Student: The target is PyrR, a bifunctional bacterial protein. What kind of site does it offer an 86-residue minibinder?

Target sequence: MSEELPKNIMDAAALKRTVERMAHEILETEGGAEGLALIGVVRKGDYLAARLKTVIDRVEGVTVPLGRLDITLYRDDLGRSGSSPVVRKTQIPFDITGKTIVLVDDVLFTGRTTRAALDAIMDYGRPRAIRFAALIDRGNRELPIQPDFTGMKVKTGRGERVMVELSEDGLEDSVYLMNAKAGWIPGED

Starting binder: SEREELEIRFRQLARDVVRNPQILSPDAGEALEALMDIMNGEDIDATIEDEYDALNALIKSIKDEKLREKRQKEFDELYNEFFGDQ

The predicted pose of the binder on its target:
Amino acid sequence: MSEELPKNIMDAAALKRTVERMAHEILETEGGAEGLALIGVVRKGDYLAARLKTVIDRVEGVTVPLGRLDITLYRDDLGRSGSSPVVRKTQIPFDITGKTIVLVDDVLFTGRTTRAALDAIMDYGRPRAIRFAALIDRGNRELPIQPDFTGMKVKTGRGERVMVELSEDGLEDSVYLMNAKAGWIPGED
Amino acid sequence: SEREELEIRFRQLARDVVRNPQILSPDAGEALEALMDIMNGEDIDATIEDEYDALNALIKSIKDEKLREKRQKEFDELYNEFFGDQ
Repeated sequence: MSEELPKNIMDAAALKRTVERMAHEILETEGGAEGLALIGVVRKGDYLAARLKTVIDRVEGVTVPLGRLDITLYRDDLGRSGSSPVVRKTQIPFDITGKTIVLVDDVLFTGRTTRAALDAIMDYGRPRAIRFAALIDRGNRELPIQPDFTGMKVKTGRGERVMVELSEDGLEDSVYLMNAKAGWIPGED
Repeated sequence: SEREELEIRFRQLARDVVRNPQILSPDAGEALEALMDIMNGEDIDATIEDEYDALNALIKSIKDEKLREKRQKEFDELYNEFFGDQ
């Protein structure tokens, strides 16, 4: 439903409840936490994966492995042997082979980012399965990719963007819609 | 880490600009969309340098001179710390 923008979709309380619901859905669908691991896609997916882990560990009395995957591209034009001025932030400090991996991201859009993340995970081993959890599904798929766990479905038009802000970045937890209309002044025709 | 703190500061600066599109020149729409797509991970081919370039372009489009100069200083500091000349 398209409305005035920016539009608040989730406040902090709603986001907390949604993460807790998603954690319980993951546990029910997977039959518990055995063999389960979480990998969050940088950015914000890593924060959300950590929040999901906190709930799952508490509910099951376990310690689910947590990783983060950074698929950010960097220009490789410095030419220095074996080094870059910017360090990739991928940290997967466990063996993914044989595990069920829940890949976590904040917003699912076309599916292209999800595909890139799936490709990157395969460099680290052979998981038994990969599931996908997205806090927001905004529609507009260009690939046959759907989340296994969804926080909220929000239909968006082409000029709209879903913004996720999390306290790990020093912001107040929220999800809202924006329009990229530069120079617009509220109340002006 | 220091790198993570710089990235958080970048995201906060980018958010402050993006969330207030009324401060931008009306012809900044393409740059605004580009930055938002990169920030959301929706432009798979963009580099981190492309993200910094897009934010810089938006800051240069801020209509108010004093605000533009303030944001430019903030951006230049982050850029130099993140990509730093050694």

Tutor: A broad one, made mostly of loops and strands, where charged and nonpolar side chains mix. All structures and outcomes here come from a model, so they are plausible but unverified predictions.

Student: The first trial changes the binder with R15I and E51Y. R15, in helix 1, forms a salt bridge with target E165, and E51, in helix 3, forms one with target R43. What happens?

Tutor: The predicted effect is strongly negative. I15 still touches E165 but cannot pair with its charge, and Y51 finds no lasting partner. Either lost bridge could be responsible. The starting design remains the current lead.

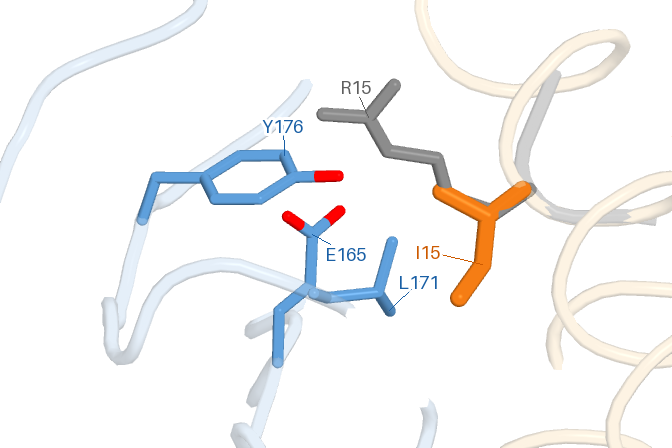
R15I beside target E165, L171 and Y176, with the old side chain gray, the new one orange and target residues blue. These views use one predicted model apiece and draw its polar contacts as dashes; the text counts only contacts that most of the models share.

Student: What about R11M with G41K? Binder R11 bonds to target Y47 and D169 but lies near the like-charged R43. Binder G41, in a loop, has only a backbone hydrogen bond to target T113.

Tutor: This ranks higher and becomes the current lead. M11 rests against target R43. K41 keeps the T113 bond, reaches target V41, V42 and the R43 backbone, and forms salt bridges with D105 and D106. Supplying a charge to that acidic pair and relieving repulsion at 11 may both help.

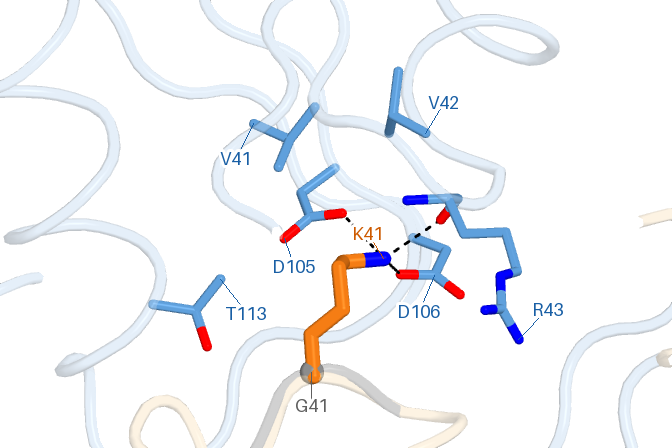
G41K with target V41, V42, R43, D105, D106 and T113.

Student: Next come V18W, R19L and K41Q. In helix 1, V18 grazes target M163 and M178, while R19 pairs with E165 and leans on Y176. K41 has the contacts you just described.

Tutor: It is predicted to bind worse, so all three are dropped. W18 meets target M163 and L19 meets M178, and Q41 makes backbone-directed hydrogen bonds. But the bridges from 19 and 41 disappear, which probably outweighs the added packing.

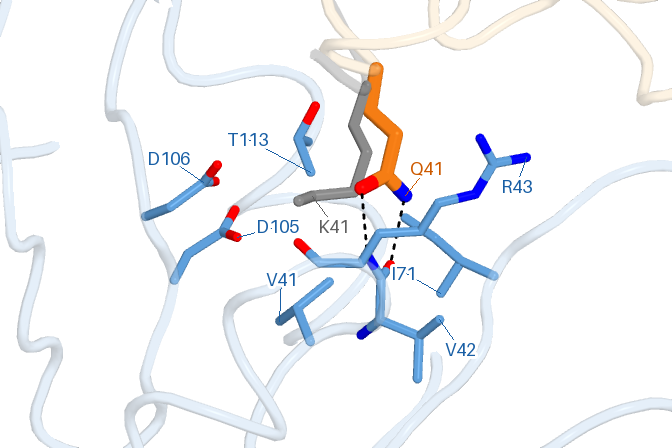
K41Q with target V42, R43, D105, D106 and T113.

Student: And E4W alone? E4, early in helix 1, has a salt bridge with target R68.

Tutor: That ranks far lower. W4 makes no stable contact, and binder R3 loses target V86. A large ring apparently gains nothing here to replace the charge pair.

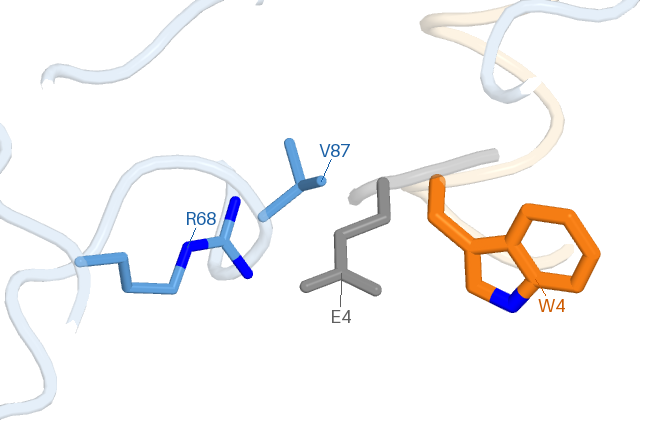
E4W near target R68 and V87.

Student: Now I8Y, S25Y and M36Q. I8 lies against target D169, loop residue S25 has no regular partner, and M36, in helix 2, nestles among target R161, M163, M178 and A180.

Tutor: The set is computed to be very unfavorable, and the binder shifts position. Y8 adds a hydrogen bond to the D169 backbone and Y25 brushes target A182, but Q36 retains only R161, and binder R15 loses its bridge. A polar amide likely suits the methionine patch poorly, though the other changes may contribute.

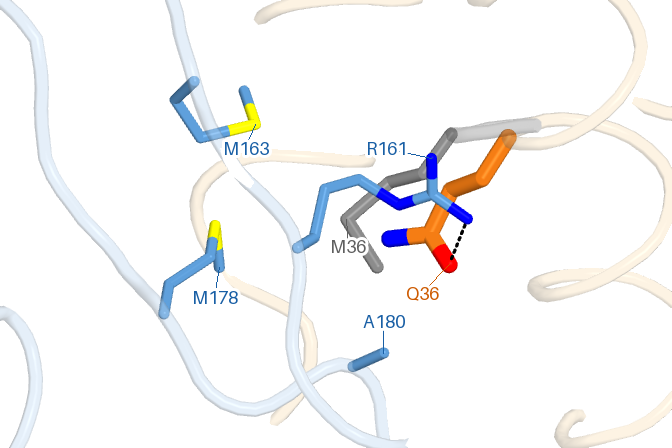
M36Q with target R161, M163, M178 and A180.

Student: What does F10Y do? F10, in helix 1, just skims target R43.

Tutor: The predicted effect is neutral, and the current lead stays. Y10 sits more fully against R43 while binder R3 loses target V86, so the hydroxyl seems to offer no net gain.

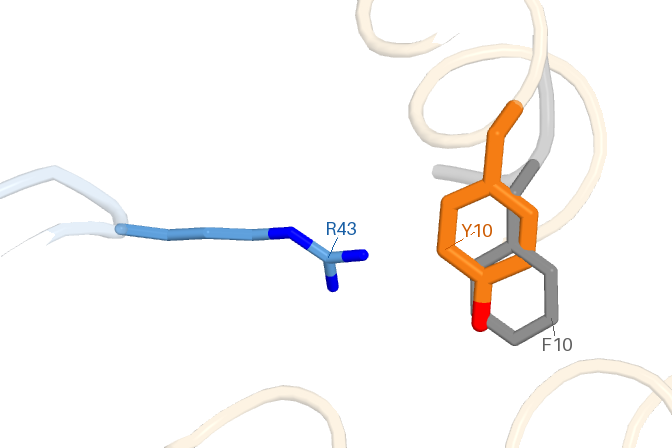
F10Y beside target R43.

Student: How about D45G, A46F and E49D? Loop residues D45 and A46 graze target L73, and E49, in helix 3, lightly meets L73, Y74, R75 and L78.

Tutor: They rank much lower. G45 still grazes L73, while F46 contacts target T72 and bonds to L73 backbone to backbone. D49 bridges to R75 but approaches the like-charged D77. That repulsion, or a floppier loop with glycine, might hurt, but the contacts don't settle it.

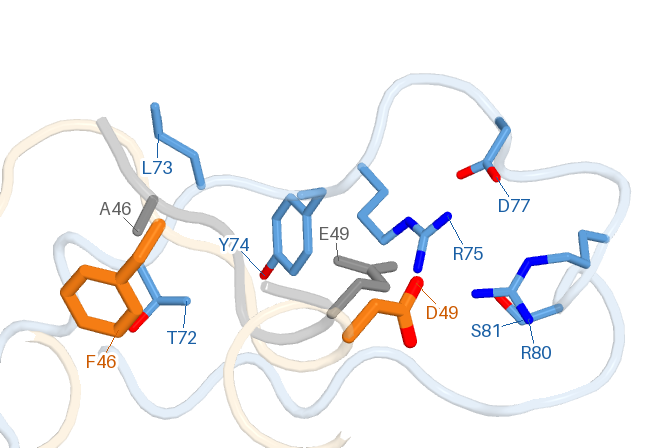
E49D and A46F with target T72, L73, R75 and D77.

Student: Then Q12N, E42L and E49I? Q12 hydrogen-bonds to the target's D169 backbone, loop residue E42 touches F109 and bridges to R138, and E49 has those same light contacts.

Tutor: The predicted effect is large and negative. The shorter N12 loses its bond, L42 keeps F109 but loses the bridge, and I49 only brushes target D77. Binder N40 also loses its bond to the V162 backbone. These polar losses together probably explain the drop.

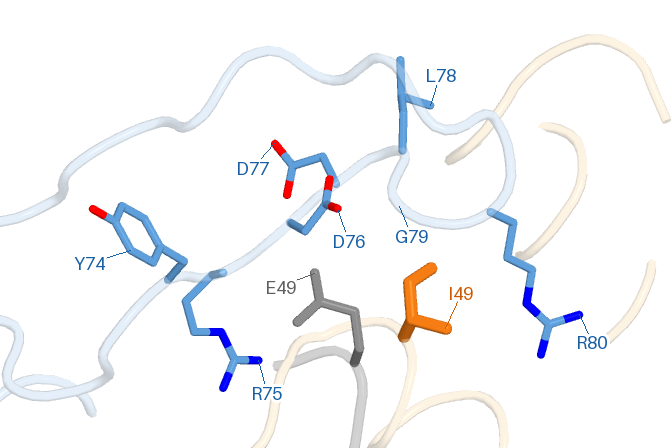
E49I near target Y74, R75, D77 and L78.

Student: What of R15H alone? R15 lies along target E165 and L171 and has its bridge to E165.

Tutor: It is computed to be favorable and becomes the current lead. H15 keeps both neighbors and hydrogen-bonds to E165. Isoleucine could make no such bond, so this position may need a polar partner for E165 more than a full charge.

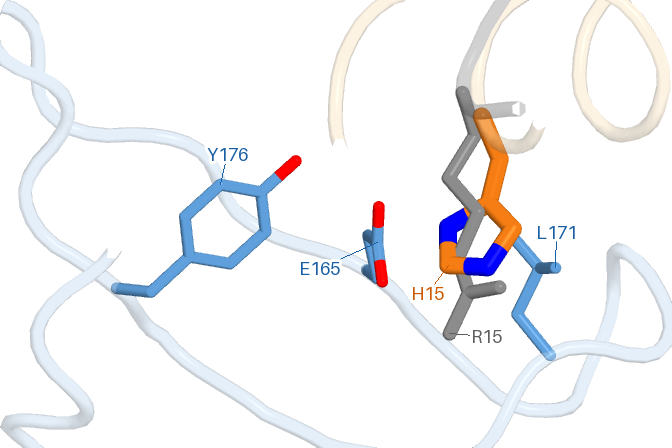
R15H with target E165, L171 and Y176.

Student: Now M11Q, V18I and G84P. M11 rests on target R43 and D169, V18 skims M163, Y176 and M178, and G84, near the binder's end, has no settled contact.

Tutor: This is predicted to bind better, and all three enter the current lead. Q11 keeps both contacts and hydrogen-bonds to target K44, I18 settles against M178, and P84 stays clear of the target. Binder H15 gains a bond to Y176, though residues 47 to 49 lose contacts with target L73 and R75. A closer fit along helix 1 is a plausible cause, but no single change can be credited.

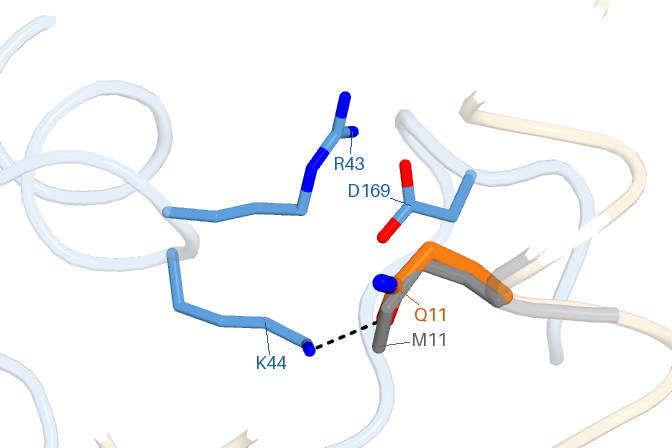
M11Q with target R43, K44 and D169.

Student: And E33D? E33, in helix 2, touches target A180 and R161, forming a salt bridge with the latter.

Tutor: It ranks about level and is not kept. D33 loses A180 but preserves the bridge, so either acid appears to serve.

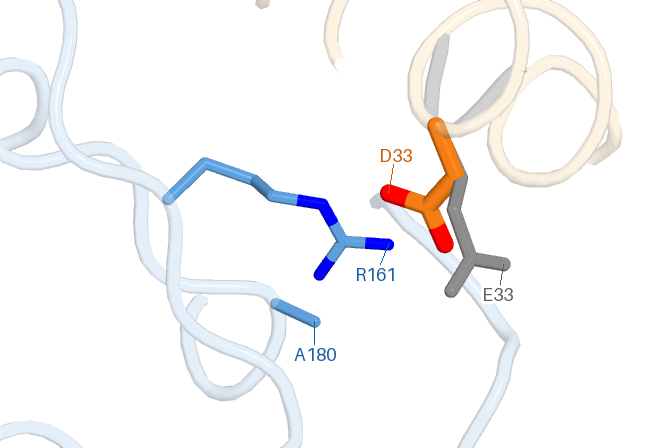
E33D with target R161 and A180.

Student: What about K41H with F83Y? K41 bridges to target D105 and D106, and F83, in the binder's tail, has no consistent contact.

Tutor: The pair is computed to be unfavorable. Y83 reaches target S83, and H41 bonds to the V42 and R43 backbones, but both bridges vanish, as does binder H15's bond to Y176. As with glutamine, the missing charge at 41 is the likely cost, although neither replacement is tested alone.

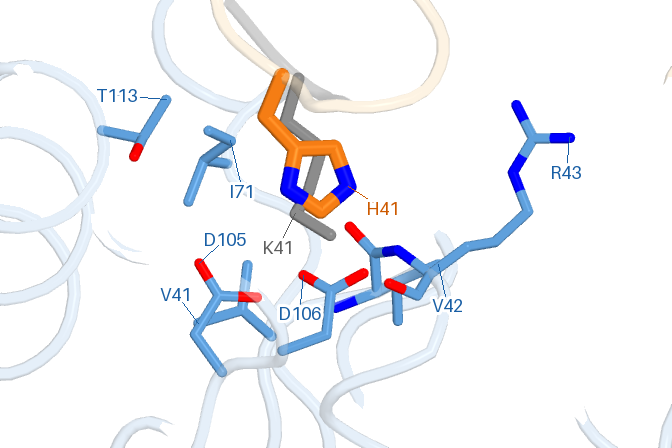
K41H with target V42, R43, D105, D106 and T113.

Student: Next are D45P, I48V and F83I. D45 grazes target L73, I48 in helix 3 rests on Y74, and F83 is again unengaged.

Tutor: These rank lower. P45 and V48 only skim L73, and I83 only skims target S84. Valine may be too short for Y74. Binder I18 and P21 also lose target M178 and W184, so the cause may be spread out.

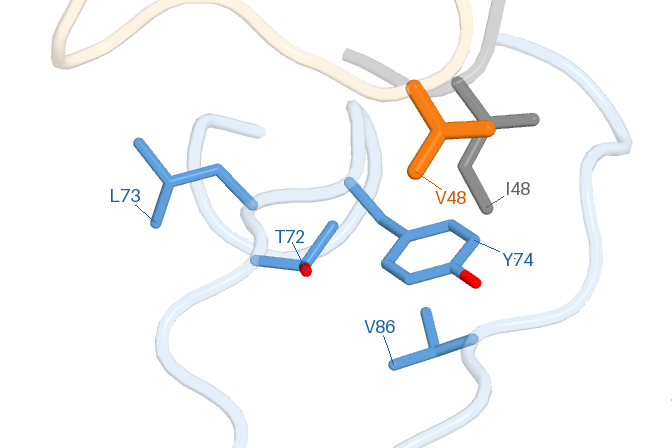
I48V with target T72, L73, Y74 and V86.

Student: And M36F with E42D? M36 fills the patch formed by target R161, M163, M178 and A180, and E42 lies against F109.

Tutor: The predicted effect is negative. Both replacements keep those partners, so the local contacts offer no explanation. Binder E7, Q11 and Q12 each lose a contact, which suggests that the changes disturb how helix 1 sits.

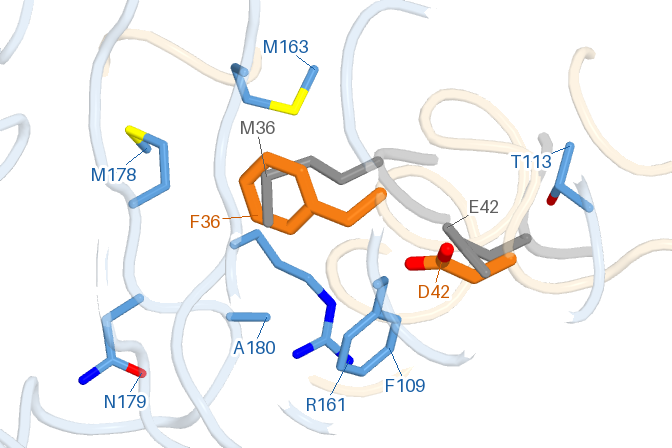
M36F and E42D with target F109, R161, M163, M178 and A180.

Student: What does D37S do? D37, in helix 2, has a salt bridge with target R161.

Tutor: The ranking is essentially unchanged, so D37 stays. S37 hydrogen-bonds to R161 instead, which may suffice with binder E33 nearby to supply a negative charge.

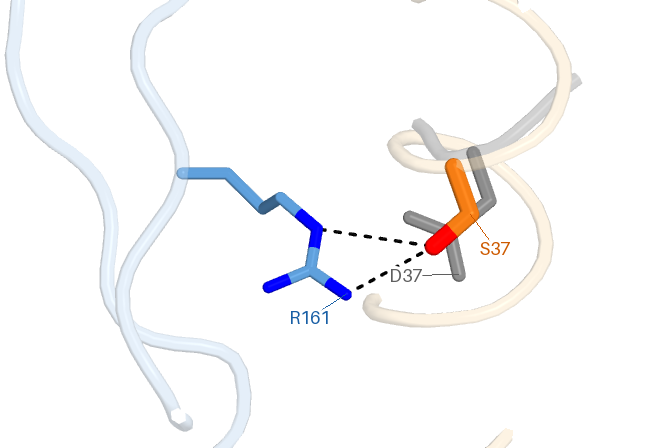
D37S beside target R161.

Student: Which design is best overall?

Tutor: The one carrying R11Q, R15H, V18I, G41K and G84P. It ranks far above the start, and its interface is predicted with confidence.

Final binder: SEREELEIRFQQLAHDVIRNPQILSPDAGEALEALMDIMNKEDIDATIEDEYDALNALIKSIKDEKLREKRQKEFDELYNEFFPDQ

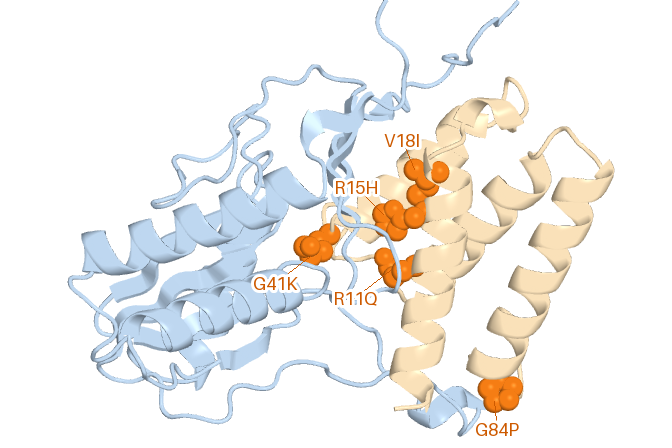
The whole final complex, with the target pale blue, the binder pale orange and side chains that differ from the start as orange spheres.

Student: So what does this target want from a binder?

Tutor: The predictions favor lysine at binder position 41, reaching target D105 and D106. Along helix 1, they favor an acid at 4, a neutral hydrogen-bonding side chain at 11 beside target R43 and K44, glutamine at 12 for the D169 backbone, and histidine at 15 and arginine at 19 for E165 and Y176. Nonpolar contacts come from I18 and M36 on the target's methionine patch and I48 on Y74. Target R161 accepts either acid at 33, and serine or aspartate at 37.

The predictions discourage trading charge pairs for nonpolar bulk, removing the charge at 41, replacing M36 with glutamine or phenylalanine, and shortening 12 or 48. Apart from E4W, those warnings rest on combined changes, so each is tentative.